The target was a GIY-YIG nuclease family protein from Gammaproteobacteria.

Target sequence: MWSLYLVRTACDRLYTGITTDVERRFRQHSKGRGAKALRGKGPLTLEFHTPIGDRAQASRVEYRVKQLTRAQKEAVLIRQALPEHCLEPL

Starting minibinder sequence: SELERAFWRALREALDRIERAAAEGGEASRREIRRNLRRVGRLLSALRELGIDLRPFLALVEERASRVPDPESARALRRLVEDMRREQ

Backbone model:
Amino acid sequence: MWSLYLVRTACDRLYTGITTDVERRFRQHSKGRGAKALRGKGPLTLEFHTPIGDRAQASRVEYRVKQLTRAQKEAVLIRQALPEHCLEPL
Amino acid sequence: SELERAFWRALREALDRIERAAAEGGEASRREIRRNLRRVGRLLSALRELGIDLRPFLALVEERASRVPDPESARALRRLVEDMRREQ
């Protein structure tokens, strides 16, 4: 089971990722052992996560979520739900 | 709309937290206020980018600023409203 997540940095940037274990991956990021883009950007906040499915499905969702504007990502956080178009099959 | 209602609830919650923290004082309260002032700013910016009418939201922020007992917090909220109105 792959999940999509959104992390907020201290500089107020939102980062999109996928993982099979959200808590473990977030700890890795927080300790500076995760994504290069998040190193030194703490404190980090895990703002959102949701299960998606297999790796291929999660990768497609990740790509679509990365295309959202900042305001659209903020709407995701407020609603705690992805837009339907991000979840649609190919 | 459902999205507008969600933003309204989130904005009210952030303002409520500022008001409660402003009444208490101390370092933890100042951190809570700063966190929620940032959240108010983010919510207003997102509403504008989404093309949602800011007027009722700005009116709420302005009203709440008049009731916050801490002068610094009240000024910060009024500044947010002024900044958003200048760019309308």

Every structure and every effect on binding described here was a computational prediction, not a measurement.

The first round changed A to Q at position 46, in the binder's second helix, where the alanine lay against the target's A71 and E74. Predicted binding was sharply reduced, and the starting sequence remained the working design. The variant could not be placed reliably on the target. A methyl group takes little room, and the longer, polar glutamine may have fitted poorly where the two helices met.

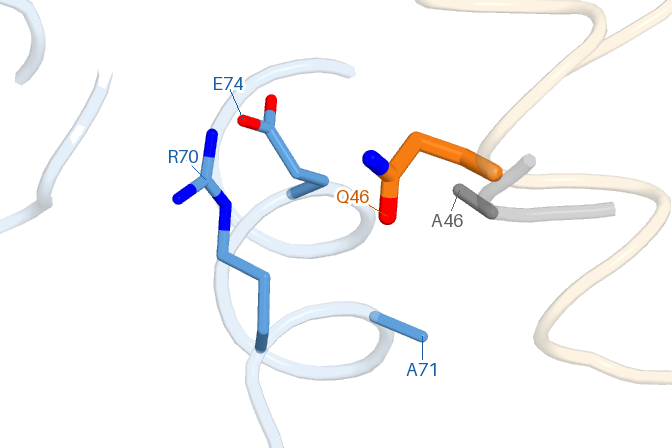
A to Q at binder position 46, with the old side chain in gray, the new one in orange, and target residues R70, A71 and E74 in blue. Here and below, any dashes link polar atoms that lie close in one sampled model; the text counts only contacts that most of the models share.

Round two tried L to F at position 50, one turn further along, where the leucine touched target A71. This variant was predicted to bind more tightly and became the working design. F50 reached across target A71, Q72 and A75, so the broader ring probably helped by covering more of that helix. Elsewhere, binder A10 met target I78 and binder R42 met target E74, while binder L3 drew back from target R79.

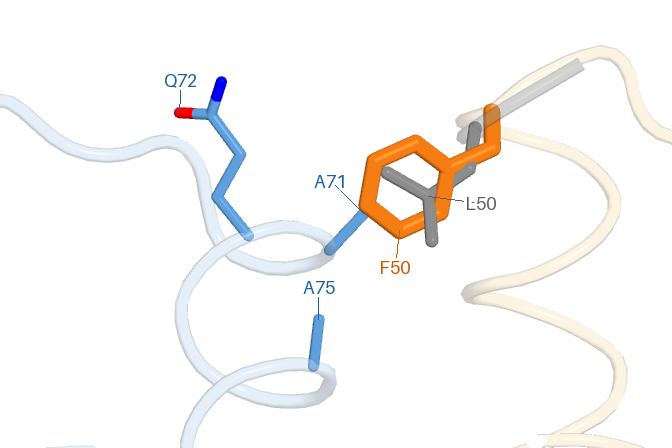
L to F at binder position 50, beside target A71, Q72 and A75.

Round three moved to the binder's first helix with A to M at position 6, where the alanine only grazed target I78 and R79. The mutation was predicted to be strongly deleterious and was dropped. No dependable model of the complex emerged. The longer side chain may have been hard to accommodate in this version of the interface, although there were no contacts to show why.

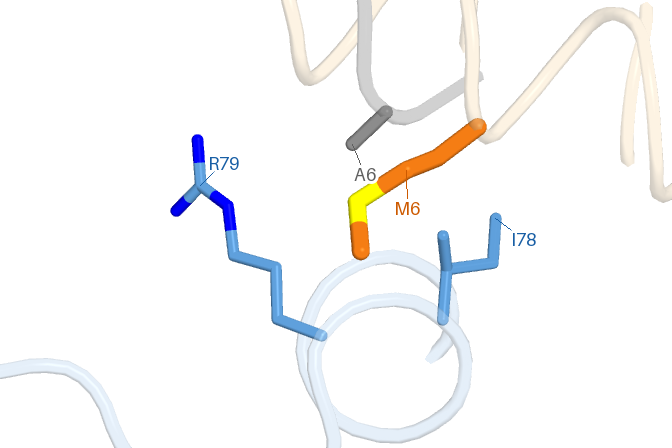
A to M at binder position 6, near target I78 and R79.

Round four combined F to Y at position 7, W to Y at position 8, L to A at position 15 and F to L at position 50. Binder F7 rested on target I78, and F50 on target A71, Q72 and A75, while W8 and L15 in the first helix had no consistent partner on the target. The variant was predicted to bind much more weakly and was discarded. Its position on the target was uncertain. Adding a hydroxyl near target I78 or loosening the binder's own fold could have contributed, but the effects could not be separated.

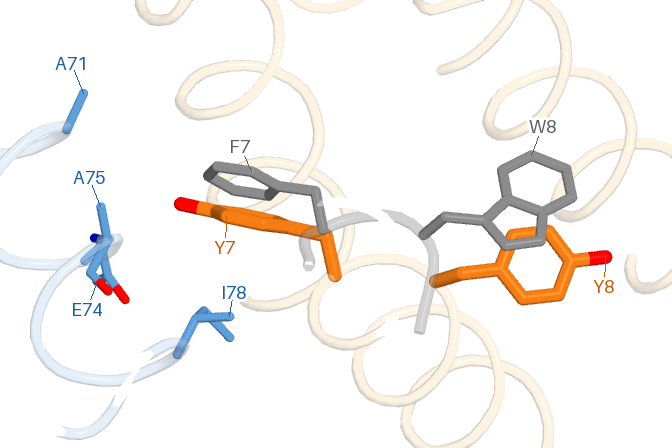
F to Y at binder position 7 and W to Y at position 8, with target A71, E74, A75 and I78.

In round five the mutations were L to F at position 3, A to K at position 10 and F to L at position 50. In the binder's first helix, L3 brushed target A75 and R79 and A10 sat against target I78, while F50 again covered target A71, Q72 and A75. Predicted binding fell steeply, so the working design stood. There was no credible bound arrangement to inspect. A charged lysine beside the hydrophobic target I78 was a plausible suspect, though it was not tested alone.

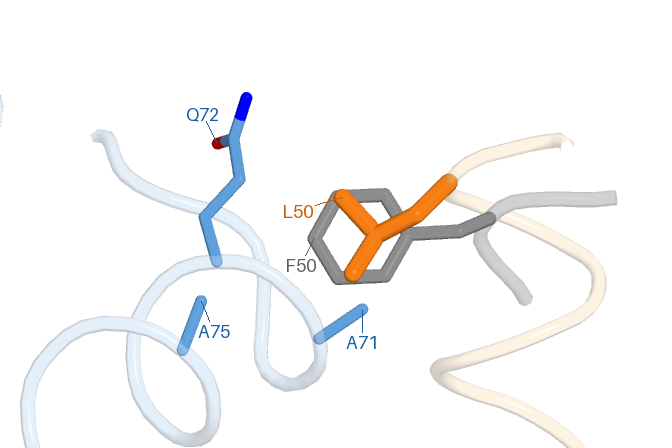
F to L at binder position 50, facing target A71, Q72 and A75.

Round six changed R to A at position 42, in the second helix. This arginine formed a salt bridge with target D12 and lay against target E74 and R8, despite sharing the latter's positive charge. The substitution was predicted to be highly deleterious and was not kept. The binder no longer had a well-defined placement, perhaps because alanine offered neither a polar partner for target D12 nor the reach to touch the residues around it.

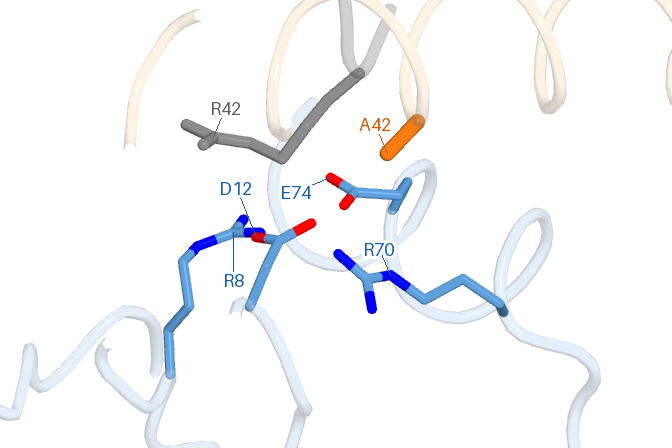
R to A at binder position 42, among target R8, D12, R70 and E74.

Round seven brought together L to Y at position 3, R to K at position 42 and A to V at position 46. Binder L3 had skimmed target A75 and R79, R42 had engaged target D12, R8 and E74, and A46 had touched target A71. Predicted binding was greatly reduced, and none of the mutations went forward. The complex could not be modelled with confidence. Keeping a positive charge at position 42 was not enough in this combination, but the branched valine or the tyrosine could equally have been responsible.

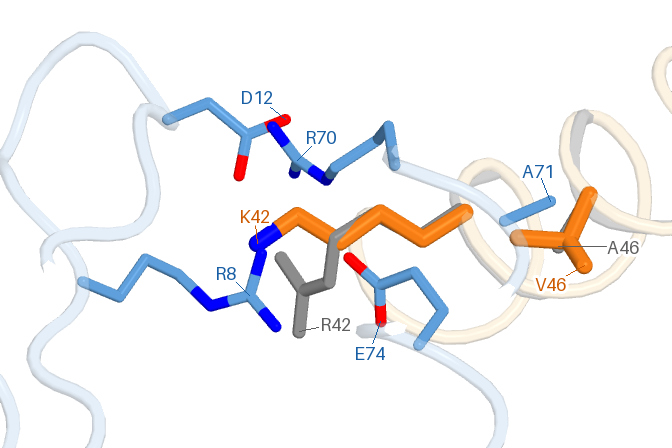
R to K at binder position 42 and A to V at position 46, overlaid on the earlier design's pose, with target R8, D12, R70, A71 and E74.

Round eight made three mutations along the second helix: R to G at position 42, A to L at position 46 and F to L at position 50. These replaced the arginine paired with target D12, the alanine on target A71, and the ring spanning target A71, Q72 and A75. The variant was predicted to bind more weakly and was set aside. G42 made no lasting contact, L46 lay on target A71 and E74, and L50 on target A71 and Q72. In the first helix, binder E2 gained a salt bridge with target R79, binder L3 settled against that same arginine, and binder A6 replaced A10 on target I78. Position 46 could therefore hold a larger residue in this setting, and the new contacts may have partly offset the loss of R42.

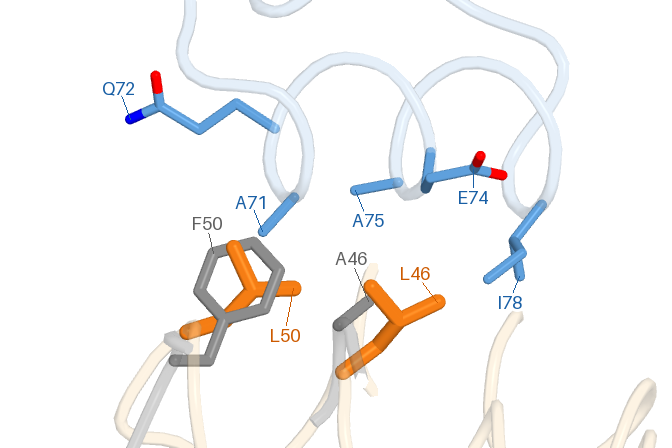
F to L at binder position 50 and A to L at position 46, with target A71, Q72, E74, A75 and I78.

Round nine combined A to M at position 6, L to M at position 43 and F to L at position 50. Binder A6 was in faint contact with target I78 and R79, L43 in the second helix leaned on target I78, and F50 covered target A71, Q72 and A75. Predicted binding improved, and all three mutations entered the working design. M6 lay along target R79, M43 kept hold of target I78, and L50 retained only target A71. Binder L3 closed onto target A75 and R79, while binder A10 eased off target I78. The same M6 had been predicted to be strongly deleterious alone, so its effect evidently depended on position 43, position 50 or both. Perhaps the flexible M43 and smaller L50 let the first helix settle against the target.

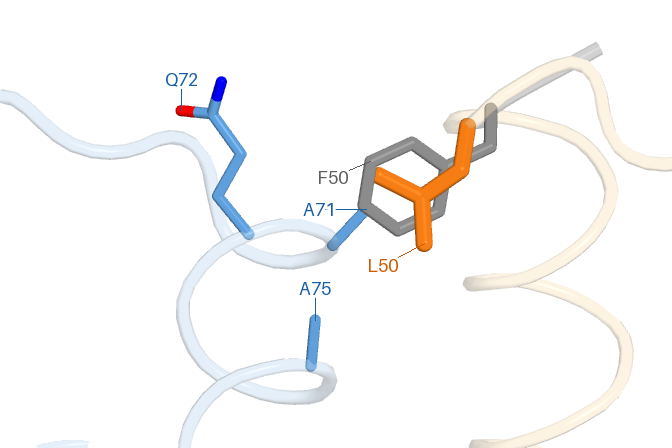
F to L at binder position 50, shown with target A71, Q72 and A75.

Round ten changed W to Y at position 8 in the first helix, S to R at position 45 and R to L at position 48 in the second, and D to E at position 83 in the fourth. None of the old residues consistently touched the target. The set was predicted to be beneficial and was carried forward. The new residues made no regular contact either, so the interface contacts did not explain the gain. An indirect effect on the binder's fold was possible.

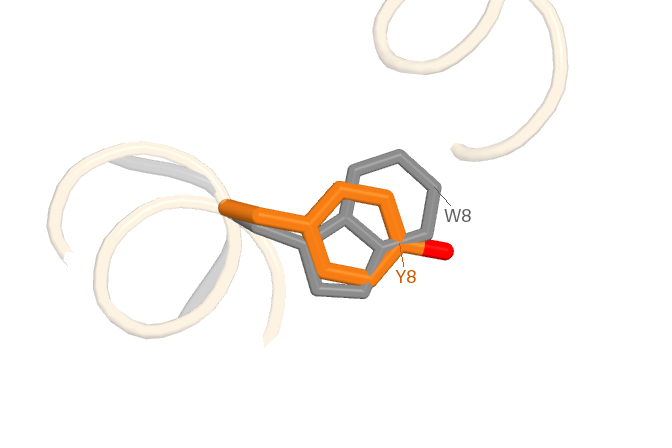
W to Y at binder position 8, with no target residue near enough to be drawn.

Round eleven tried F to L at position 7, A to L at position 10 and M to L at position 43. All three surrounded target I78: binder F7 and M43 pressed on it, with F7 now also touching target A75, and binder A10 just reached it. Much weaker binding was predicted, and the working design was retained. No convincing complex was obtained. Since all the replacements were hydrophobic, the result suggested that side-chain shape mattered around target I78 as well as nonpolar character.

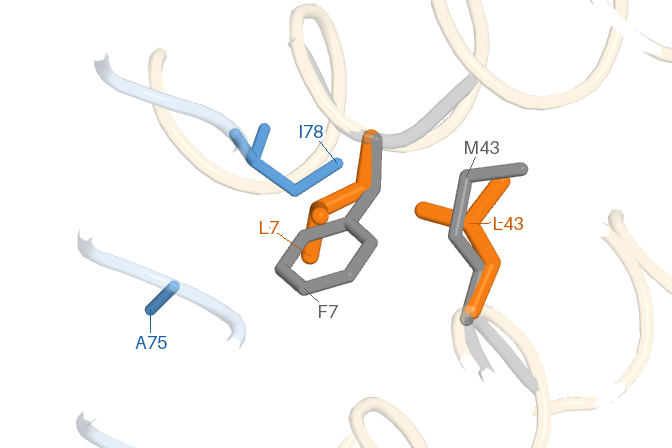
F to L at binder position 7 and M to L at position 43, superimposed on the earlier design's pose beside target A75 and I78.

In round twelve came F to L at position 7, A to I at position 10 and R to K at position 42. Binder F7 had covered target A75 and I78, A10 had grazed target I78, and R42 had bridged to target D12 while touching target R8 and E74. Together they were predicted to be severely deleterious and were rejected. The binder's placement was unresolved. Both the hydrophobic patch and the salt bridge may have been disturbed, so no single mutation could be blamed.

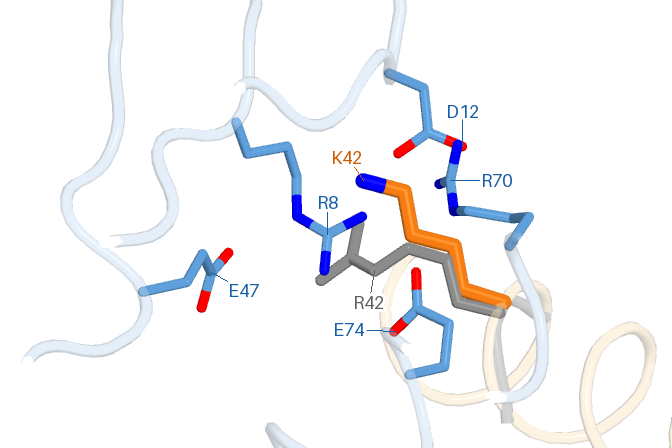
R to K at binder position 42, laid over the earlier design's pose, with target R8, D12, E47, R70 and E74.

Round thirteen made the single mutation F to Y at position 7, whose ring lay over target A75 and I78. Predicted binding was drastically reduced, and F7 stayed. No reliable contacts could be read from the model. Tyrosine adds only a hydroxyl, so the likely cost was crowding, or burying a polar group against a nonpolar surface without a hydrogen-bond partner.

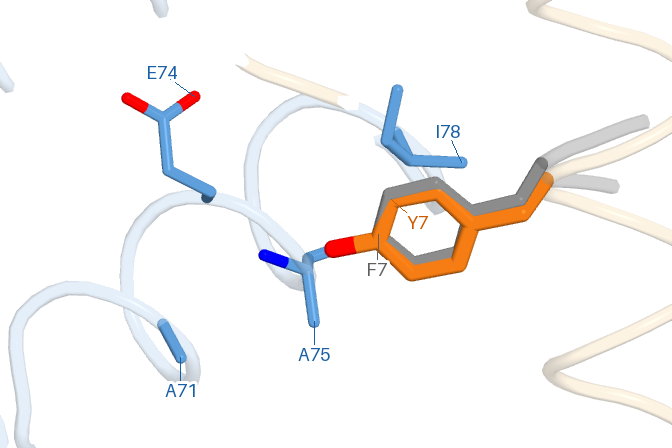
F to Y at binder position 7, alongside target A71, E74, A75 and I78.

Round fourteen changed R to N at position 42, replacing the side chain that paired with target D12 and lay against target R8 and E74. The variant was predicted to bind more weakly, so the arginine was kept. N42 formed a hydrogen bond to target D12, and binder R38 also came into contact with that aspartate. These interactions probably stood in for part of the salt bridge, which would explain a milder loss than alanine had caused in an earlier background.

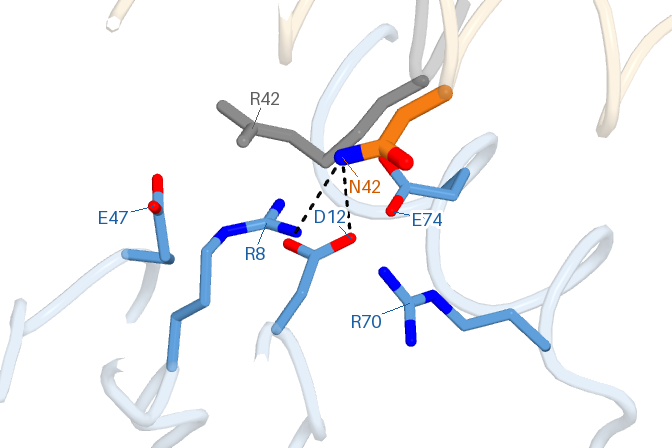
R to N at binder position 42, near target R8, D12, E47, R70 and E74.

Round fifteen combined M to K at position 6, F to L at position 7, A to V at position 10 and E to Q at position 49. Binder M6 had rested on target R79, F7 on target A75 and I78, A10 lightly on target I78, and E49 on target A71. A large reduction in binding was predicted, and the working design did not change. The variant had no clear docking position. A lysine beside target R79 could have been repelled, and the ring at position 7 was missing again, but neither effect was isolated.

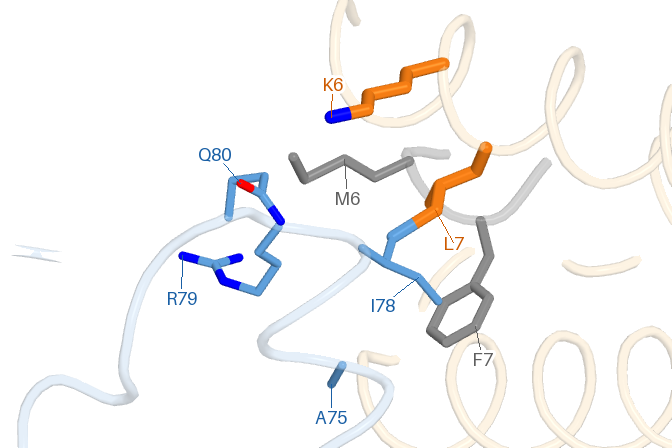
F to L at binder position 7 and M to K at position 6, with target A75, I78, R79 and Q80.

Round sixteen tried L to Y at position 50, where the leucine touched target A71. This was predicted to be strongly deleterious, and L50 remained. The model gave no trustworthy view of the interface. Phenylalanine had been favored here earlier, so an aromatic ring was not inherently unsuitable. Either the hydroxyl was poorly tolerated, or the interface containing binder M6 and M43 no longer had room for a ring.

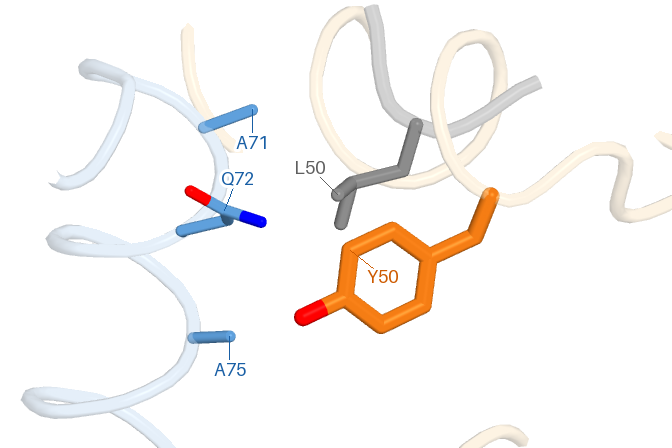
L to Y at binder position 50, next to target A71, Q72 and A75.

Round seventeen changed E to G at position 49, in the second helix, where the glutamate leaned on target A71. Predicted binding was improved, and the variant became the working design. G49 hardly reached target A71, but its neighbor L50 gained a contact with target Q72. Removing the side chain may have let this part of the helix sit more closely, or avoided partly burying a charge against an alanine.

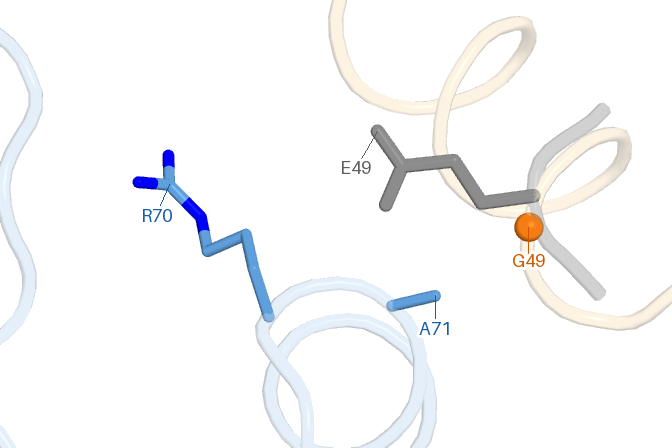
E to G at binder position 49, with target R70 and A71.

Round eighteen changed F to H at position 7, where the phenylalanine still covered target A75 and I78. The variant was predicted to bind far more weakly and was not adopted. It could not be positioned with any certainty. Histidine keeps a flat ring but is smaller and more polar, which probably made it a poor match for these nonpolar side chains.

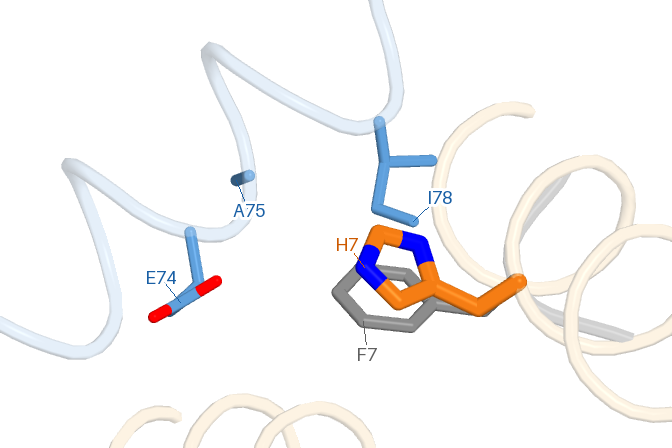
F to H at binder position 7, placed on the earlier design's pose, with target E74, A75 and I78.

The best design overall was the one from round seventeen: SELERMFYRALREALDRIERAAAEGGEASRREIRRNLRRVGRMLRALLGLGIDLRPFLALVEERASRVPDPESARALRRLVEEMRREQ

It carried A to M at position 6, W to Y at position 8, L to M at position 43, S to R at position 45, R to L at position 48, E to G at position 49 and D to E at position 83. Its interface was modelled with confidence, and it was predicted to bind far more tightly than the starting design.

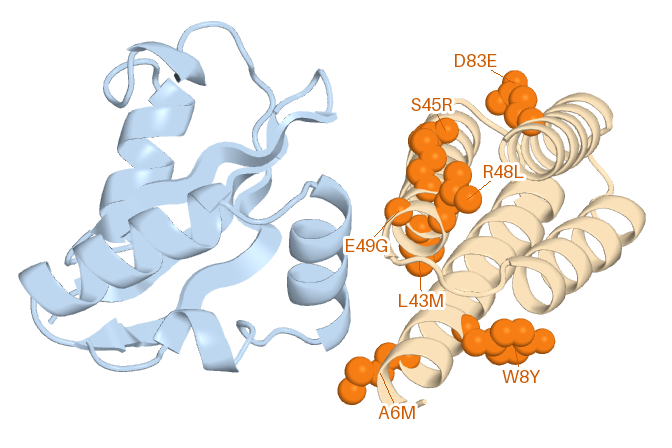
The whole final complex, with the target in pale blue, the binder in pale orange, and side chains that differ from the start as orange spheres.

Taken together, the predictions favored a binder that laid nonpolar side chains from two helices along the target's helical surface from A71 to R79, with an arginine reaching target D12. Binder position 7 did best with phenylalanine over target A75 and I78, and position 42 with arginine, which also touched target R8 and E74. Binder L3 and M6 covered target R79, M43 met target I78, and L50 lay on target A71 and Q72. These choices appeared coupled: M6 was favored only when it arrived with M43 and L50, whereas F50 was favored in the starting background. Small residues did best at binder positions 46 and 49, with alanine against target A71 and E74 and glycine just short of target A71.

The predictions argued against tyrosine or histidine at binder position 7, alanine or asparagine at 42, glutamine at 46 and tyrosine at 50. Leucine at 7, lysine at 42, aromatic residues at 3 and larger residues at 10 appeared only in combinations predicted to be deleterious, so the case for avoiding each of them was less certain.